The target is a BRCT domain-containing protein from Legionella, possibly a single domain of it: MVRFHLPAQKPYHTLDALEFSEKTFHLLGNFRSCKTKKEFGERIENLGGKIRGEGQTKNLNFKNTDYFVVGDNHYKEGQNGNKISRVDSYNSRHAPQEQIPKISESHCNELMEKYLQLKPK

The starting binder is a nanobody, numbered sequentially rather than by an antibody scheme: QVQLQESGGGLVQPGGSLRLSCAASGLKFRFNLVSWYRQAPGKERELVATTLFGSSEVQYADSVKGRFTISRDNAKNTVSLQMNSLKPEDTAVYYCNLARRVFGKVEEYWGQGTQVTVSS

The two are predicted to dock like this:
């Protein structure tokens, strides 16, 4: 294993750009910019992404998830807090290449706007 | 078809500098994780420098920190490794690596490598 500096990281990753197509996103918690998690997920699906975090895909799966998106209305303890903690624990044990970025809803919206500007249509 | 091509290797004296470059076709560095690895004879391949997925933040192996700098040029779709204060221990074949996420899997692409030799 190659030694890295894996300091205490911010709860969220900040990305310069994100290509949404052919990626799987796991949505966690409550979302502020949409009435439902499903509605937020549909915006990502329109960009070519796949969604986890509802129904039969509600449980975390680190082997088939590319990004975690945490709703900005994240006032929570309990089950959502446990899932967020498990994501952070997973990332703290893995090298950067193996980590699964966790981004906020706000940042995800910024990335979607940027992505649309990069795709002429 | 994704292709990575390194350049800029060569022979240099201790204390000297080299700049490696990696050009990509078929995929853009902007959206992906980019790393430089090296492998000396008889040793395992080791990570030298890496970006983080989609981020401008970078990480370096302790052995090169302060001497090497990774940079990305999204317009040219190239990544560079500036290597200063070179030491004989830096002698290795240096490889460019691009990692892309596809539906929960990581796809890696490797260049052919470029030789760096630090010797008097």

The site is largely made of loops. The binder's CDR1 lies against target A17, L18 and E19, CDR2 meets target T14, D16 and P96, and CDR3 reaches the charged target residues E22, K23 and D66. All structures and binding effects here are computed and would need confirming by experiment. Each variant is compared with the template, the best design so far.

Will L33->F + S55->K + F103->I let the binder engage the target more strongly? L33 rests on target Q97, S55 hydrogen-bonds to target T14, and F103 lies against target E22, K23 and K50.

No, predicted binding is far weaker, and the template stays. The variant cannot be placed reliably, so no contacts explain the loss.

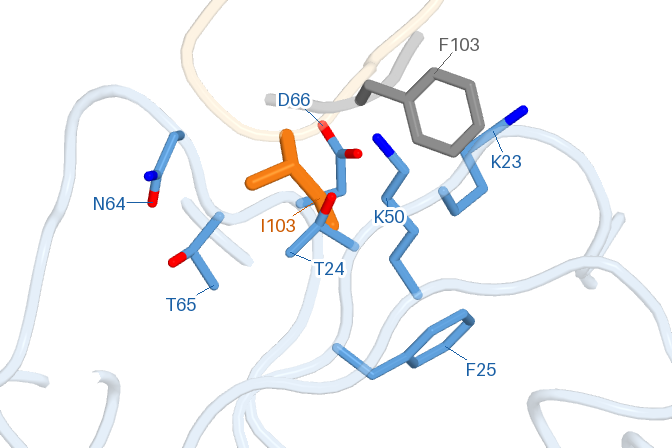
F103->I is overlaid on the earlier pose near target K23, K50 and D66, with the old side chain gray, the new one orange and target residues blue. Each close-up shows one of several predicted models, with close polar atoms joined by dashes; some don't hold up in repeat predictions, and the text doesn't count them.

Should I prioritize R30->L + V102->R + F103->Y when choosing binders to make? R30 touches target A17 and L118, V102 grazes target E22 and D66, and F103 forms backbone hydrogen bonds with both acids.

Yes, predicted binding rises, and this becomes the template. R102 forms a salt bridge with target E22, L30 still touches target A17, and Y103 keeps both backbone bonds. The new charge pair is the likeliest cause, though it is not tested alone.

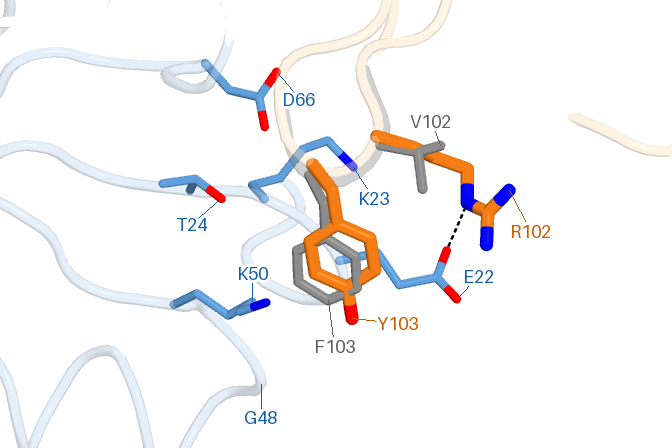
F103->Y and V102->R appear with target E22, K23, K50 and D66.

What verdict describes the effect of F31->M + L52->N + V106->T? F31 covers target A17, L18, E19 and L118, L52 rests on target P96, and V106 skims target Q97.

Decline, and the predicted drop is large, so the template stands. M31 loses target L118, N52 leaves target P96, and T106 remains peripheral. Thinning two nonpolar contacts probably accounts for the loss.

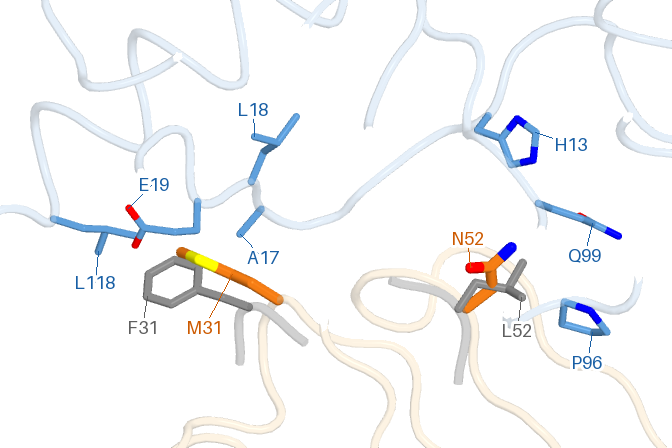
F31->M and L52->N appear with target A17, L18, P96 and L118.

Is it true that Y103->F + E108->Q would impair recognition? Y103 lies against target E22 and K50, while E108 hardly reaches target Q97.

Not true; predicted recognition stays about steady, and the template is kept. F103 preserves the packing and backbone bonds, and Q108 makes no lasting contact. The hydroxyl at 103 therefore seems dispensable.

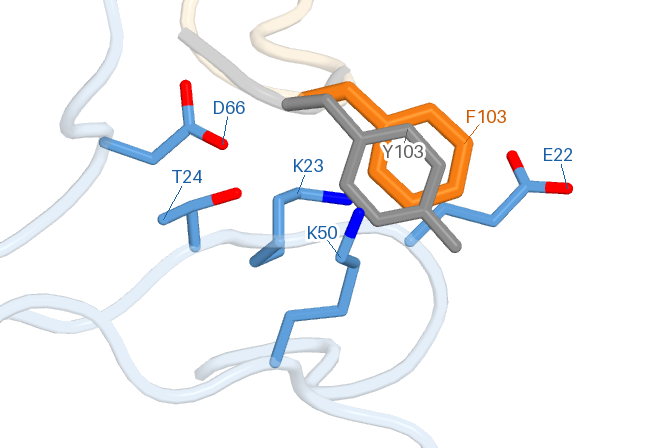
Y103->F appears with target E22, K50 and D66.

Is binding worse or better with L30->G + Y103->G + E108->Q? L30 touches target A17, Y103 links target E22 and D66 through its backbone, and E108 grazes target Q97.

Far worse, by prediction, so nothing carries forward. G30 and Q108 have no stable partner, and G103 retains only the bond to target D66. Since Q108 was tolerated before, the glycines are the likely cause, removing packing and perhaps loosening the loops.

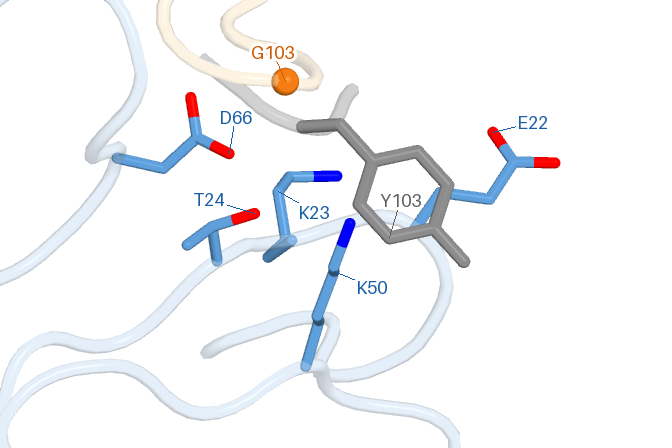
Y103->G appears with target E22, K50 and D66.

Does L52->M + E108->Y compromise binding? L52 sits on target P96, and E108 only brushes target Q97.

It doesn't; modelled binding strengthens, and both changes enter the template. M52 stays on target P96, while Y108 lies against target Q97 and hydrogen-bonds to target E98. A neutral ring plausibly suits this helix, with its glutamate, better than another acid does, although M52 may also contribute.

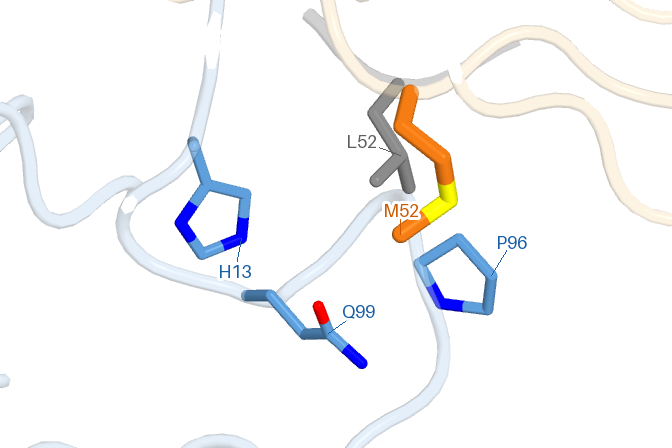
L52->M appears with target H13, P96 and Q99.

Will G54->R + Y108->F make the binder hold the target more strongly? G54 shares a backbone hydrogen bond with target D16, and Y108 contacts target Q97 and E98.

No, about as strongly in the prediction, so the template remains. R54 trades that bond for packing against target T14 and L15, while F108 keeps only target Q97. The ring at 108 may matter more than its hydroxyl, unless the two changes offset each other.

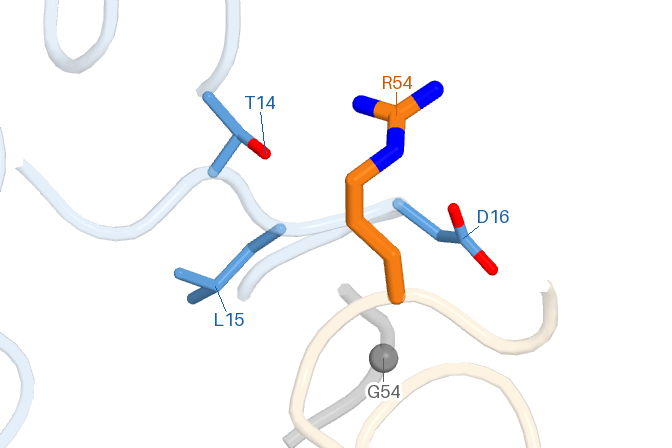
G54->R appears with target T14, L15 and D16.

Should I prioritize F31->L + R101->F + Y103->F? F31 spans target A17 to E19, Y115 and L118. R101 forms a salt bridge with target D66 and several bonds to the target backbone, and Y103 rests on target E22 and K50.

No, predicted binding falls sharply, and the template stays. No dependable pose emerges. F103 was tolerated earlier, so suspicion falls on losing the polar network of R101, the ring at 31, or both.

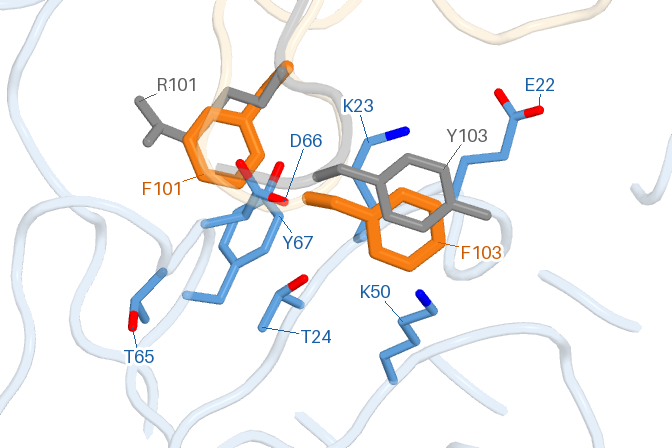
R101->F and Y103->F are overlaid on the earlier pose near target K23, T65 and D66.

What does S35->Q + G54->Y do to binding? S35 skims target Q97, and G54 bonds to the backbone of target D16.

Decline is the prediction, leaving the template as it is. Q35 hydrogen-bonds to target Q97, and Y54 meets target H13 and the T14 backbone. However, target D16 loses both its bond to binder position 54 and a salt bridge with binder R72, which may outweigh those gains.

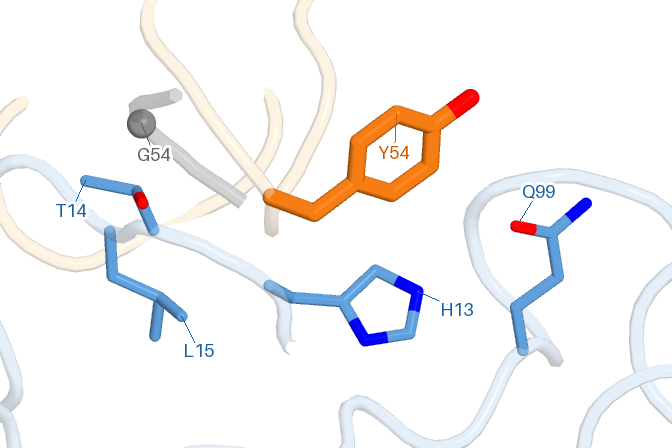
G54->Y appears with target H13, T14 and L15, with the old binder overlaid on the new pose.

Is it true that F31->E + S55->D + R102->H would impair recognition? F31 covers the patch around target L18, S55 grazes target T14 to D16, and R102 pairs with target E22.

True, computed recognition is severely impaired, and the template is retained. E31 gains a salt bridge with target K23 but sheds most of its packing. D55 puts negative charge beside target D16, and H102 holds target E22 by a hydrogen bond instead of a salt bridge. Each could contribute.

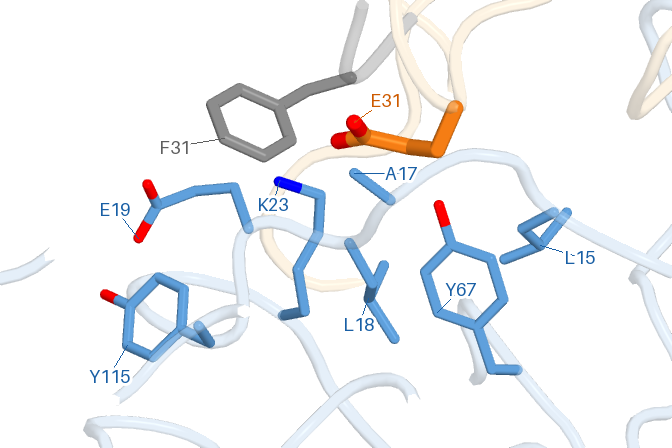
F31->E appears with target A17, L18, K23 and Y115.

Is binding worse or better with T50->I + S56->L + G104->L? T50 touches target P96, S56 hardly reaches target D16, and the G104 backbone bonds to target D66.

Much worse, as modelled, so the template holds. I50 adds contact with target Q97, and L56 stays marginal. L104 meets target N64 but loses the backbone bond, while binder R100 loses its salt bridge with target E22. Bulk at 104 may be displacing CDR3.

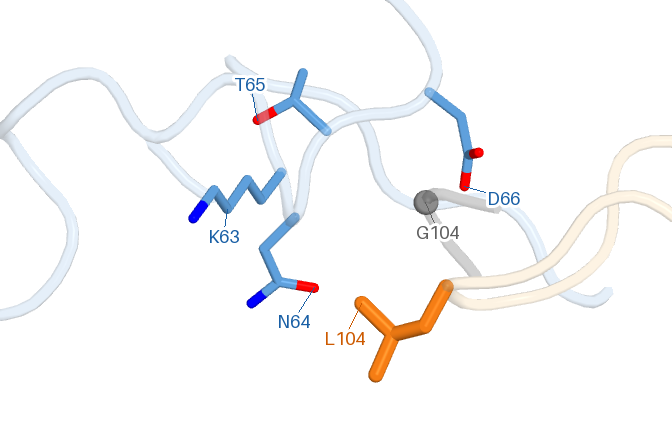
G104->L appears with target K63, N64, T65 and D66.

Does F31->Y + G54->N + S55->H compromise binding? F31 lies on target A17 to E19, Y115 and L118, G54 bonds to target D16, and S55 makes only glancing contact.

It doesn't; binding is predicted to strengthen, and all three join the template. Y31 keeps the patch except for target L118. N54 hydrogen-bonds to target T14 and H55 to target D16, each through both backbone and side chain. This fuller polar pairing probably helps, although no change is isolated.

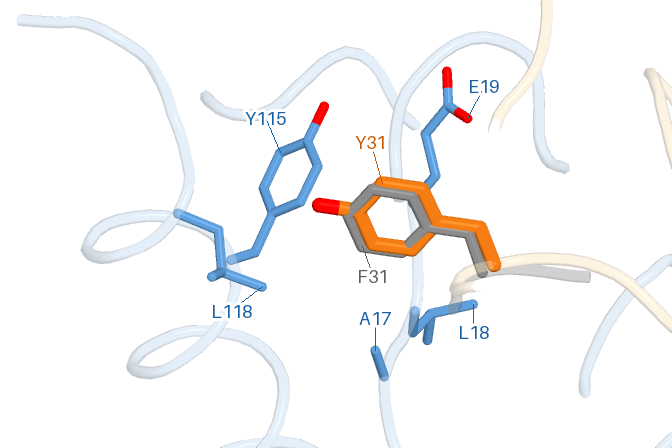
F31->Y appears with target A17, L18, E19, Y115 and L118.

Will Y31->F + S35->M + G104->R let the binder engage more strongly? Y31 covers the patch around target L18, S35 now hydrogen-bonds to target Q97, and G104 bonds to target D66.

No, far less strongly by prediction, and the template stays. F31 regains target L118, and R104 keeps the backbone bond while reaching target F62 to N64, Y90 and I100. Yet target Q97 loses its bonds to binder positions 35 and 50. That loss, or strain from replacing glycine, may outweigh the added contacts.

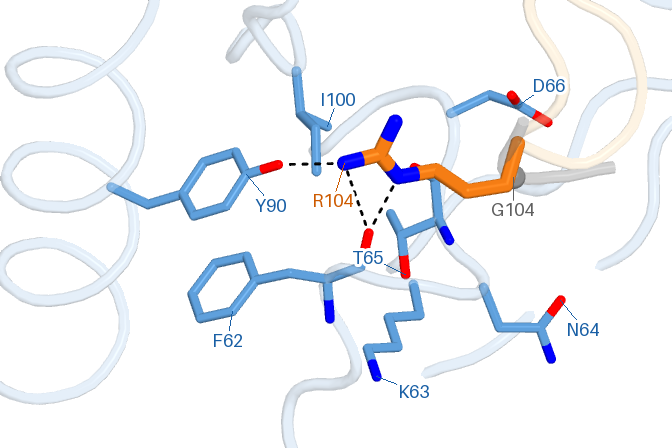
G104->R appears with target F62, K63, N64, D66 and Y90.

Should L30->V + R102->P + Y108->N be a priority to make? L30 touches target A17, R102 pairs with target E22, and Y108 engages target Q97 and E98.

No, expected binding drops steeply, so the template is unchanged. V30 adds contact with target D16, but P102 forfeits the salt bridge and N108 has no steady partner. Both losses probably matter, and proline may also distort CDR3.

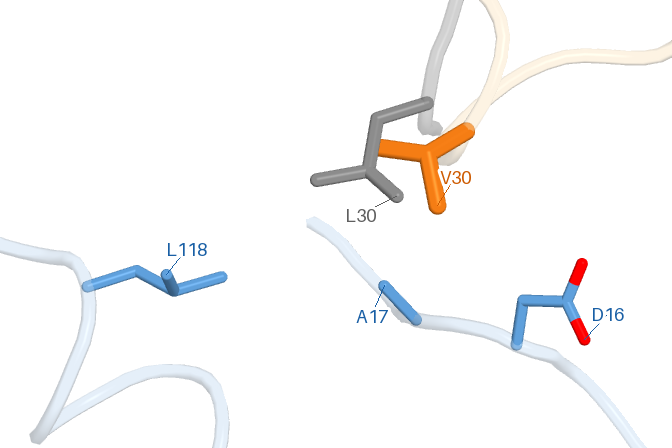
L30->V appears with target D16, A17 and L118.

Which verdict sums up L30->V + Y31->R + Y108->N? L30 rests on target A17, Y31 on target A17 to E19 and Y115, and Y108 on target Q97.

Decline, by a wide computed margin, so these changes are dropped. R31 forms a salt bridge with target E19 but abandons the rest of the patch, V30 only grazes target A17, and N108 is disengaged. One charge pair apparently cannot replace the packing of two rings.

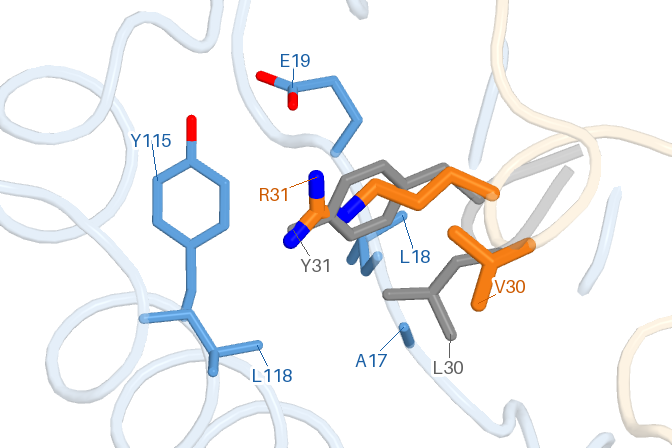
Y31->R and L30->V appear with target A17, L18, E19 and Y115.

The best design carries R30->L + F31->Y + L52->M + G54->N + S55->H + V102->R + F103->Y + E108->Y and is predicted to bind far better than the start: QVQLQESGGGLVQPGGSLRLSCAASGLKFLYNLVSWYRQAPGKERELVATTMFNHSEVQYADSVKGRFTISRDNAKNTVSLQMNSLKPEDTAVYYCNLARRRYGKVEYYWGQGTQVTVSS

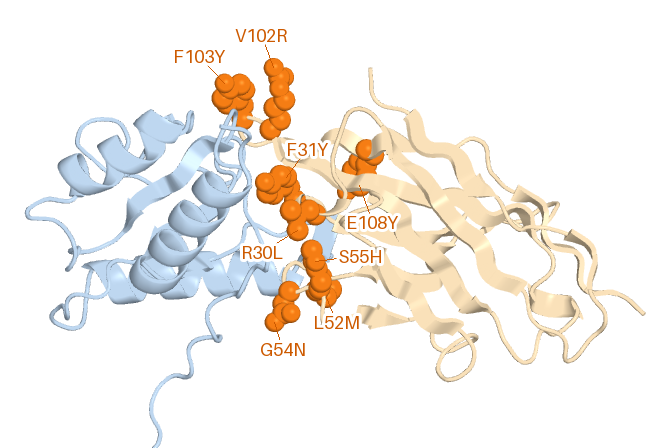
The final complex shows the target in pale blue and the binder in pale orange, with side chains that differ from the start as orange spheres.

What does this target want from a binder? In CDR3, the predictions favor arginines at 100 to 102 facing target E22 and D66, an aromatic ring at 103, glycine at 104, and another ring at 108 against target Q97. Elsewhere they favor an aromatic residue at 31 over target A17 to E19, a nonpolar side chain at 52 on target P96, and hydrogen-bonding residues at 54 and 55 for target T14 and D16. Small polar residues at 35 and 50 appear to suit target Q97.

Because the changes come in groups, these preferences are inferences. The predictions argue against stripping the rings, placing an acid beside target D16, enlarging position 104, or gaining new contacts at the expense of the CDR3 salt bridges.